# Designing a minibinder for a Nostocales DUF2267 protein

The target is a DUF2267 domain-containing protein from Nostocales: MEYEQFLDAASQLPFIPDRETADAAVKAVLGILASKLDEEQAHQLTDNLPEPLNYQRLHSHQARKLPISADEYIAVICEQFKLDDIQASELIQETLRVTKEAVKDKIQELTSRLPADWSALIEAA

The starting binder has 88 residues: SEEEERERRVRIYKREVRRIIREIAELLRRLAELGEDVEKHEKVLDKYRREFEGADDERLEDFIGGLNKLRSLARSKLKRAIRRRAAQ

Predicted structure:
């Protein structure tokens, strides 16, 4: 799995205007997800991702898990990228779809200890 | 008794779960009629169908949270699909 596939998925969305924005969006979506996970799970996620999506970039300086809901995750992306909740959900869903292709069967382990709202968000992507 | 109250809560939660499952199933049917891929949503819904009958009250509350999110995702997908069709 190449990083360009992540950028391509984000860039095909009509509200992502350029590749610089796609790069920022992919990093934000996966950075928040990695911060929701504990250290072991974050490594499991990032070990299967291409550069620049590594543990140090996505989980750097995290002392503890970020205590947010799936709806709050969407809201953070709305605010950061000036999107409505439908657009933010679509961006998250497309990024997670490509991520699931990269991590394959390990996605079940990553979602198994998450609350059902997070599991539904990831599994439905 | 406390056991009777817990059993009553389970019955109420299961009724709610069944109601939300029916709503999602209808949304997915509409999406499929519009040509949308709903396979992943259907897999998640089928997981809930298999698991909720044996769940206790705490697990059922968690399931309702997951079903509410799945319903929200299906509604958003439907709005996008309708907008695309209207633009043709």
């Amino acid at each position: 799995m190449e990083y360009e596939q992540f950028l391509d998925a984000a860039s095909q969305l009509p509200f992502i205007p350029d590749r610089e924005t796609a790069d920022a969006a992919v990093k934000a979506v996966l950075g928040i997800l990695a911060s929701k996970l504990d250290e072991e799970q974050a490594h499991q996620l990032t070990d299967n991702l291409p550069e620049p999506l590594n543990y140090q970039r996505l989980h750097s300086h995290q002392a503890r898990k970020l205590p947010i809901s799936a709806d709050e995750y969407i809201a953070v992306i709305c605010e950061q990228f000036k999107l409505d909740d439908i657009q933010a959900s679509e961006l998250i869903q497309e990024t997670l779809r490509v991520t699931k292709e990269a991590v394959k069967d390990k996605i079940q382990e990553l979602t198994s200890r998450l609350p059902a709202d997070w599991s539904a968000l990831i599994e439905a992507a | 008794s406390e056991e009777e109250e817990r059993e009553r809560r389970v019955r109420i939660y299961k009724r709610e779960v069944r109601r939300i499952i029916r709503e999602i199933a209808e949304l997915l049917r509409r999406l499929a009629e519009l040509g949308e891929d709903v396979e992943k949503h259907e897999k998640v819904l089928d997981k809930y169908r298999r698991e909720f009958e044996g769940a206790d009250d705490e697990r059922l509350e968690d399931f309702i949270g997951g079903l509410n999110k799945l319903r929200s995702l299906a509604r958003s997908k439907l709005k996008r699909a309708i907008r695309r069709r209207a633009a043709q």

The site is mostly helical. It includes the target's A70 and D71, a stretch from D84 to K100, and the end of the chain from P115 to A125. The binder meets it with helices 2 and 3.

Every structure and every verdict on binding here comes from prediction, with nothing measured. Each variant is built on the best design so far, the template, and compared with it.

## The contact face of helices 2 and 3

Judged against the template, K47E lowers predicted binding. The binder's K47, on helix 2, forms a salt bridge with the target's E123, and the variant has no reliable pose. Glutamate probably turns that attraction into repulsion.

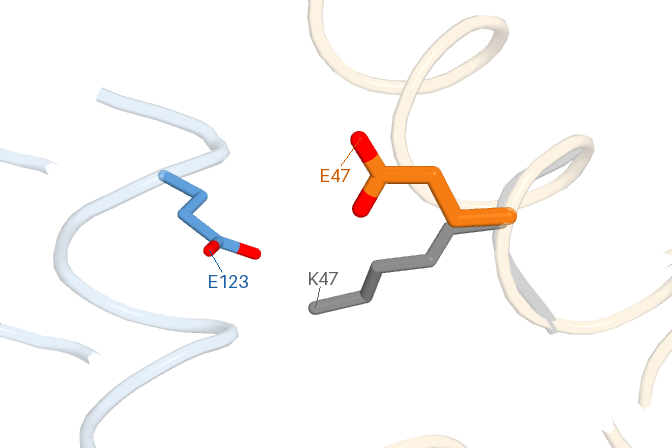
K47E overlaid on the template's pose near E123, with the old side chain gray, the new one orange and target residues blue. Dashes in these pictures mark polar contacts in a single prediction; some don't hold up in repeat predictions, and the text doesn't count them.

Consider D62S with S76V, a pair that worsens modelled binding. On helix 3, the binder's D62 packs against the target's A116 and hydrogen-bonds to its backbone, while S76 only grazes the target's I86. Serine may be too short to keep that bond, but no clear pose emerges and either swap could be responsible.

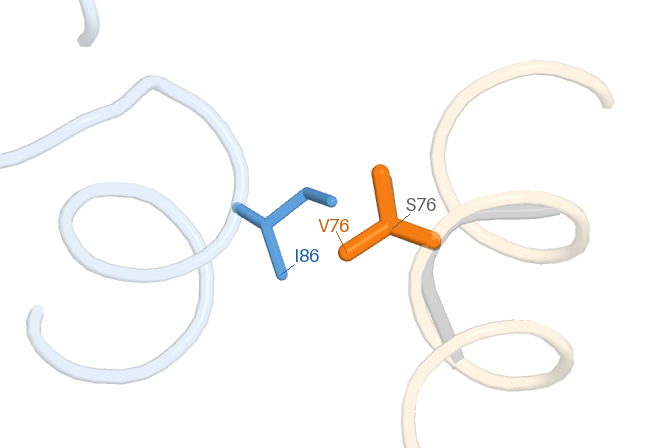
S76V overlaid on the template's pose, beside the target's I86.

If D62L and R83K are made, the binder is expected to bind worse. Leucine's side chain cannot make D62's hydrogen bond, whereas the binder's R83 has no steady target contact to lose. This makes position 62 the likelier cause, though the swaps are not separated and the variant's placement is uncertain.

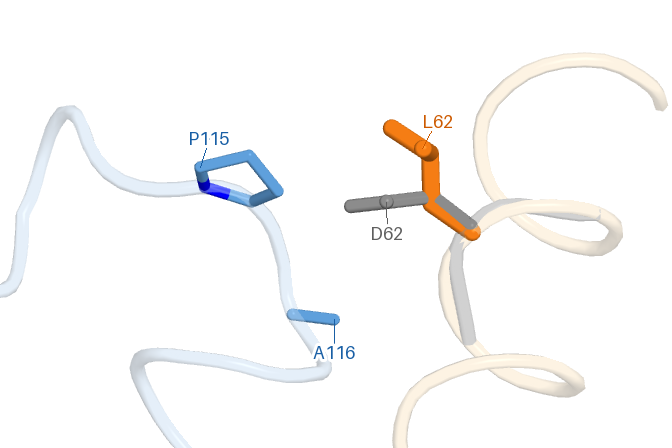
D62L overlaid on the template's pose, near the target's P115 and A116.

Carrying K40Q, the binder forms a weaker predicted interaction than the template. Its K40, on helix 2, packs against the target's A124 and A125 and hydrogen-bonds to the A125 backbone, but sits near the like-charged K100. Glutamine removes that repulsion, yet the complex is poorly defined. Lysine's contacts may outweigh its electrostatic cost.

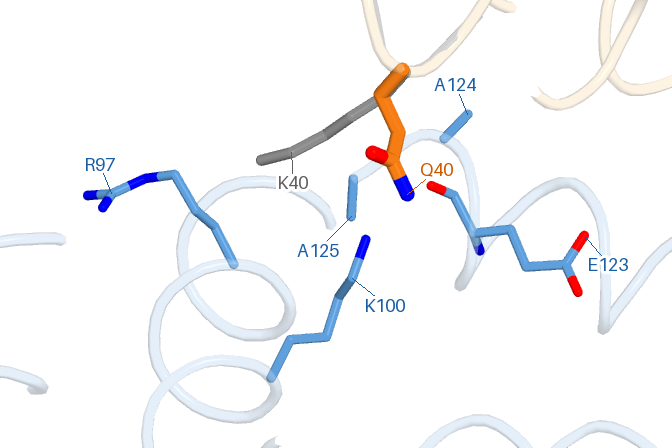
K40Q overlaid on the template's pose, near the target's K100, A124 and A125.

In the modelled complex, the G66M variant binds less favorably. The binder's G66, on helix 3, lightly brushes the target's A116, D117 and A120. Methionine gives no dependable pose, suggesting that the helices approach too closely here for a long side chain.

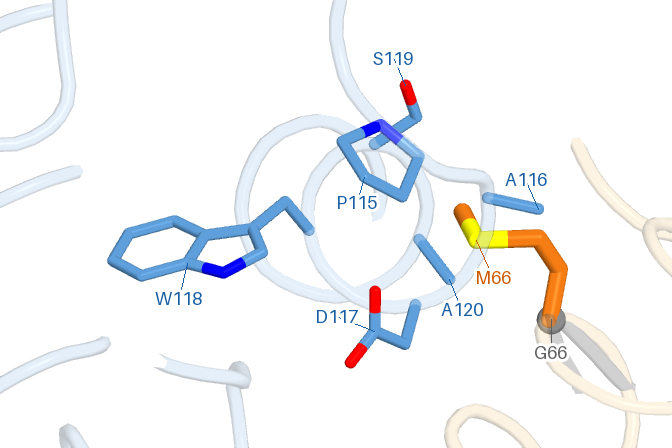
G66M overlaid on the template's pose, facing the target's A116, D117 and A120.

## Facing the target's C-terminal helix

If V44I is applied, predicted binding stays about flat. The binder's V44, on helix 2, rests on the target's E123. Isoleucine keeps that contact and reaches A124, but the binder's H41 loses its packing on A124. The changes may cancel, and the template keeps valine.

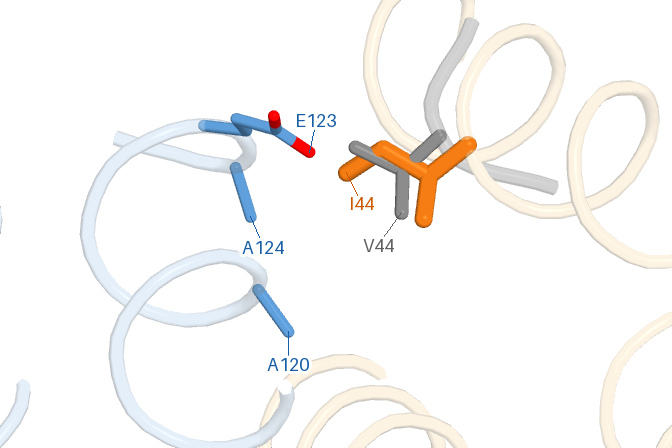
V44I beside the target's A120, E123 and A124.

Against the same template, V44F diminishes computed binding. Where valine packs on the target's E123, phenylalanine leaves the binder without a convincing placement. The space seems to accept an extra methylene but not a ring.

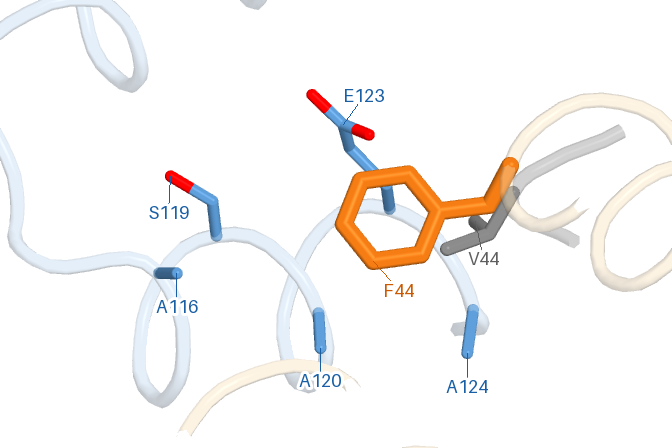
V44F near the target's A120, E123 and A124.

Take G66N, which is predicted to worsen binding. Asparagine is shorter and more polar than methionine, yet it too yields no settled pose. Crowding against the target's A116, D117 and A120 would explain both results.

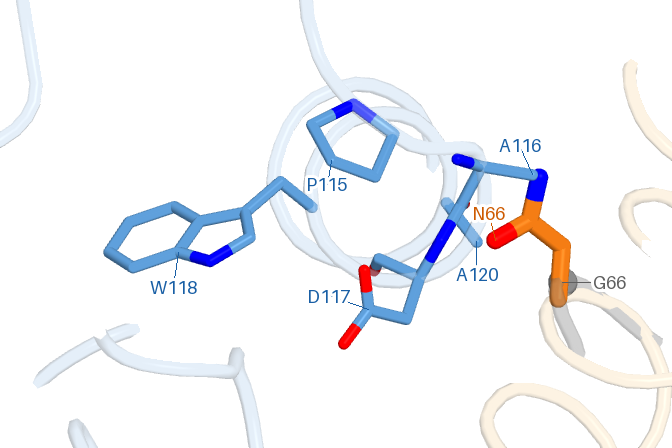
G66N overlaid on the template's pose, by the target's A116, D117 and A120.

With L73Y, the binder is expected to bind worse. Its L73, on helix 3, makes a hydrophobic contact with the target's L121. The variant cannot be placed with confidence, perhaps because tyrosine's rigid ring and hydroxyl fit poorly where leucine sits.

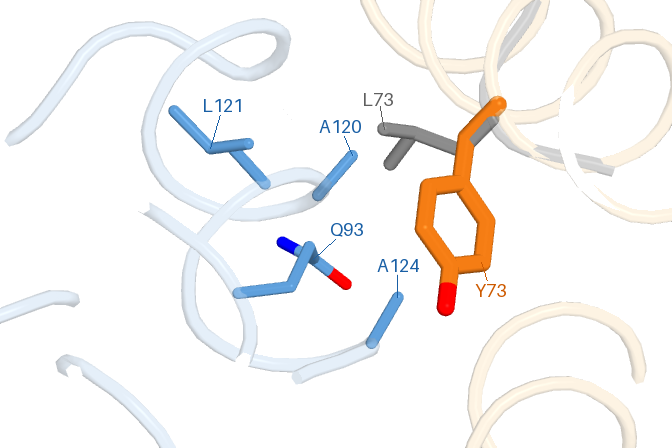
L73Y overlaid on the template's pose, near the target's Q93, L121 and A124.

Carrying K40W and S76V, the binder makes a weaker modelled interaction. Tryptophan puts a bulky ring where lysine meets the target's A124 and A125, and valine removes a hydroxyl near the target's I86. The pose is unresolved, and neither swap can be singled out.

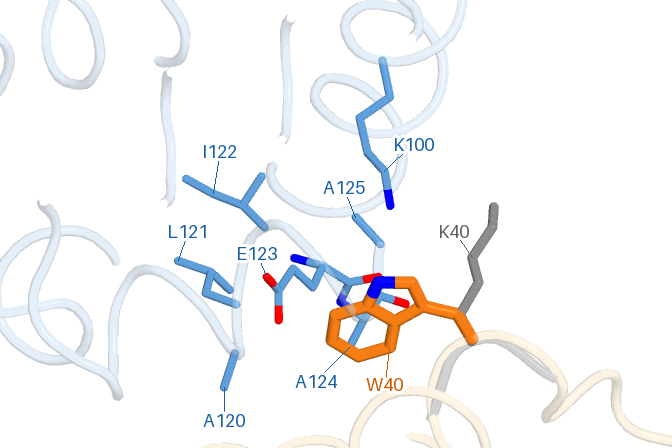
K40W overlaid on the template's pose, near the target's K100, A124 and A125.

In the prediction, the K40L variant binds less favorably than the template. Leucine could in principle pack on the target's two terminal alanines, but no trustworthy complex results. As with glutamine, an uncharged side chain seems a poor substitute for this lysine.

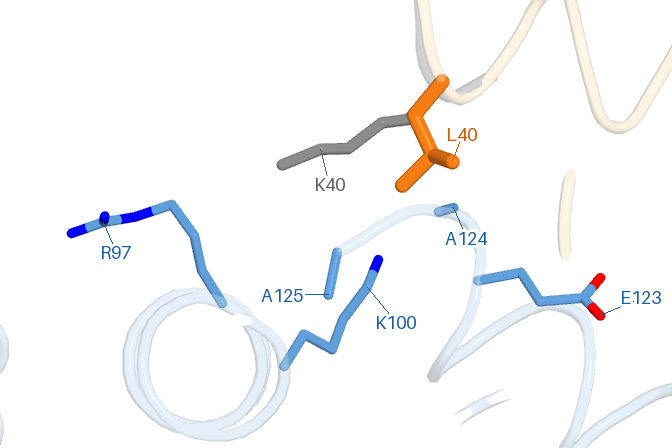
K40L overlaid on the template's pose, by the target's K100, A124 and A125.

## Around the target's I86 and A124

If V10A and S76N are applied, predicted binding goes up. Binder position 10, on helix 1, has no steady target contact before or after. N76 packs on the target's I86, which serine only skimmed, although H41 loses its packing on A124. The longer side chain at 76 is the more obvious explanation, but it is not tested alone. Both swaps enter the template.

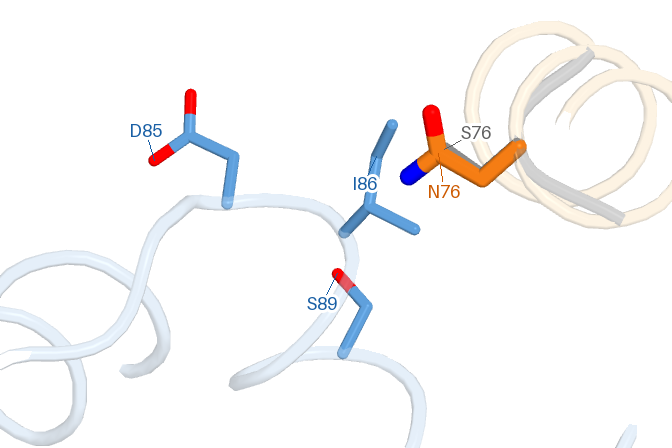
S76N beside the target's D85, I86 and S89.

Judged against this new template, H41F greatly improves predicted binding. On helix 2, the binder's histidine hardly reaches the target's A124, whereas phenylalanine packs against it. A larger, nonpolar ring plausibly covers the alanine's methyl group better. The binder's N76 also gains a hydrogen bond to the target's S89, so the benefit may extend beyond position 41. F41 is carried forward.

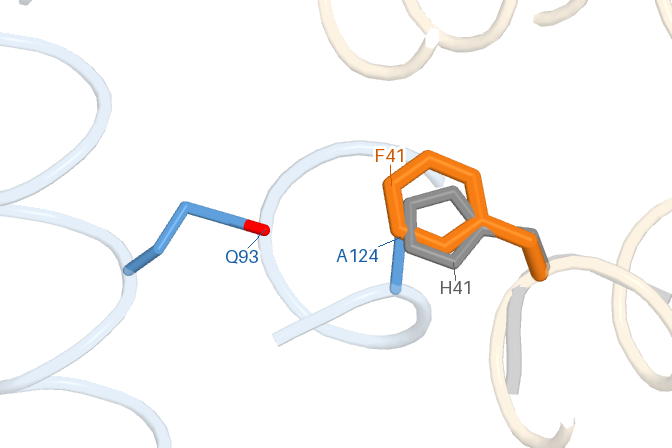
H41F near the target's Q93 and A124.

## Helix 3 and the edge near K100

Consider K69I, which strongly improves modelled binding. The binder's K69, on helix 3, forms a salt bridge with the target's D71 and packs on A70, D117 and A120. Isoleucine gives up the bridge and A120, keeps A70 and D117, and packs on D71 and L121. The binder's N76 also gains a hydrogen bond to the target's D85 backbone.

A salt bridge pays a price for stripping water from its charges, and compact hydrophobic packing appears to be worth more here. I69 joins the template.

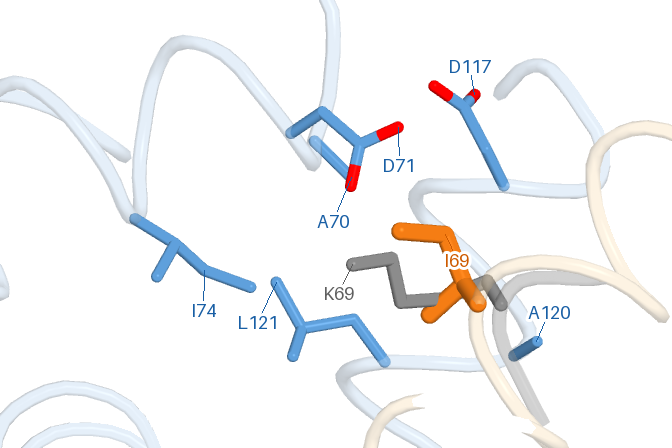
K69I among the target's A70, D71, D117, A120 and L121.

If K79T is made, the binder is expected to bind about equally well. Lysine and threonine at this helix 3 position both pack on the target's I86, so the contact seems to need neither length nor charge. The template keeps K79.

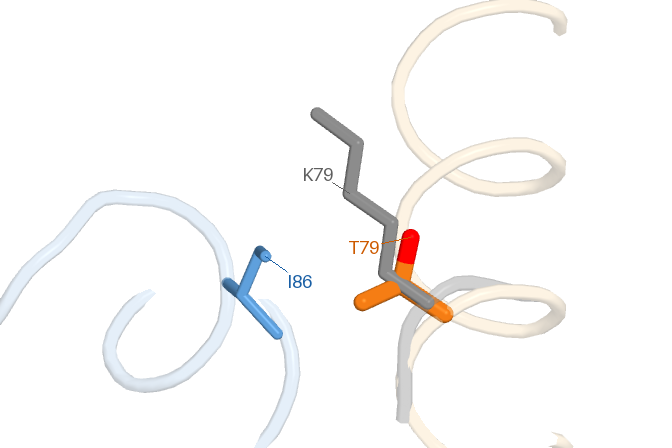
K79T next to the target's I86.

Carrying G66E, the binder forms a far weaker predicted interaction and has no well-defined pose. Glutamate adds bulk where glycine just clears the target, and its charge near the target's D117 may compound the crowding.

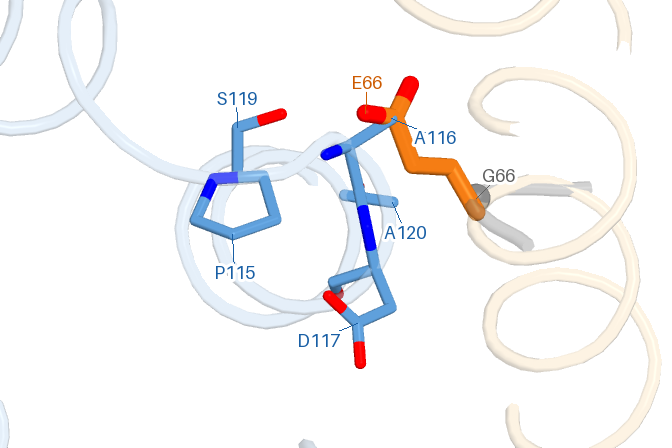
G66E overlaid on the template's pose, facing the target's A116, D117 and A120.

In the computed complex, the K40E variant binds about as favorably as the template. Glutamate keeps the packing on the target's A124 and A125 and forms a salt bridge with K100, but loses the hydrogen bond to the A125 backbone. This looks like an even trade, and K40 stays. The template has changed since glutamine and leucine were tried, so those results are not directly comparable.

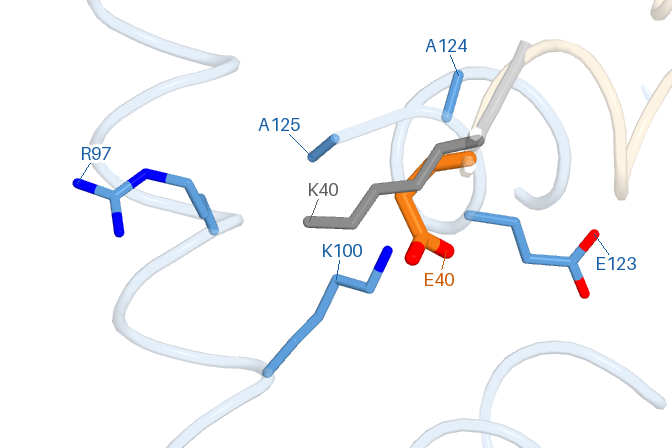
K40E near the target's K100, A124 and A125.

If K40R and I69Y are applied, predicted binding drops sharply. Arginine keeps a positive charge near the target's K100, while tyrosine brings a large ring to where isoleucine packs on the target's A70, D71, D117 and L121. Crowding at 69 is plausible, but with paired swaps and no credible pose the cause remains open.

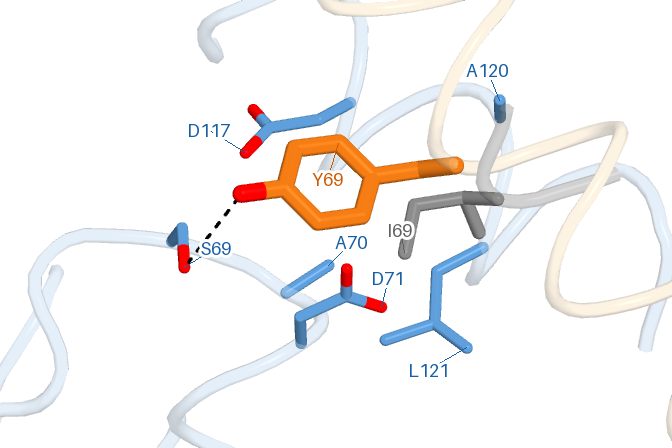
I69Y among the target's A70, D71, D117 and L121.

Relative to the template, G66H greatly diminishes modelled binding, again leaving the pose uncertain. Its ring presumably finds no room against the target's A116, D117 and A120. Hydrophobic, polar, acidic and aromatic replacements all fare worse than glycine, which points to size as the shared problem.

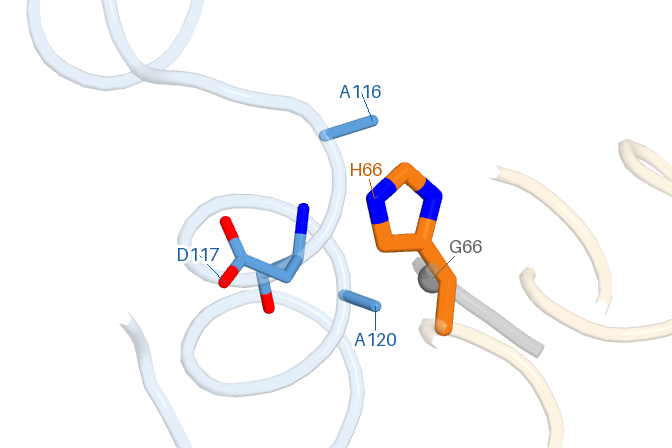
G66H beside the target's A116, D117 and A120.

## What the target wants

The best design carries V10A, H41F, K69I and S76N. Its interface is confidently modelled, and it is predicted to bind far better than the start: SEEEERERRARIYKREVRRIIREIAELLRRLAELGEDVEKFEKVLDKYRREFEGADDERLEDFIGGLNILRSLARNKLKRAIRRRAAQ

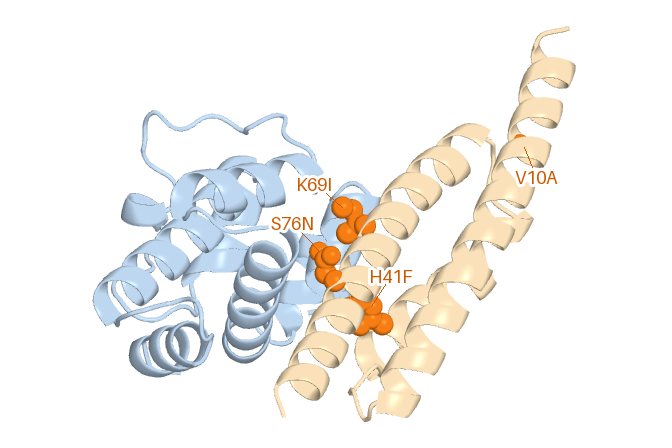
The final complex, with the target pale blue, the binder pale orange and side chains that differ from the start as orange spheres.

The predictions favor closely fitted hydrophobic side chains against the target's C-terminal helix: the binder's F41 on A124, I69 and L73 on L121, and valine or isoleucine at 44 by E123. They also favor keeping glycine at 66, where every replacement tried does worse.

Polar contacts surround this packing. The binder's K47 pairs with the target's E123, and D62 bonds to the A116 backbone. Its N76 bonds to S89 and the D85 backbone, while R80, never varied, packs on I86 and forms a salt bridge with E90. The evidence for D62 and N76 comes from paired swaps and is less firm. Position 40 accepts lysine or glutamate, and 79 lysine or threonine.

The predictions argue against an acid at 47, glutamine or leucine at 40, and aromatic rings at 44, 73 and possibly 69.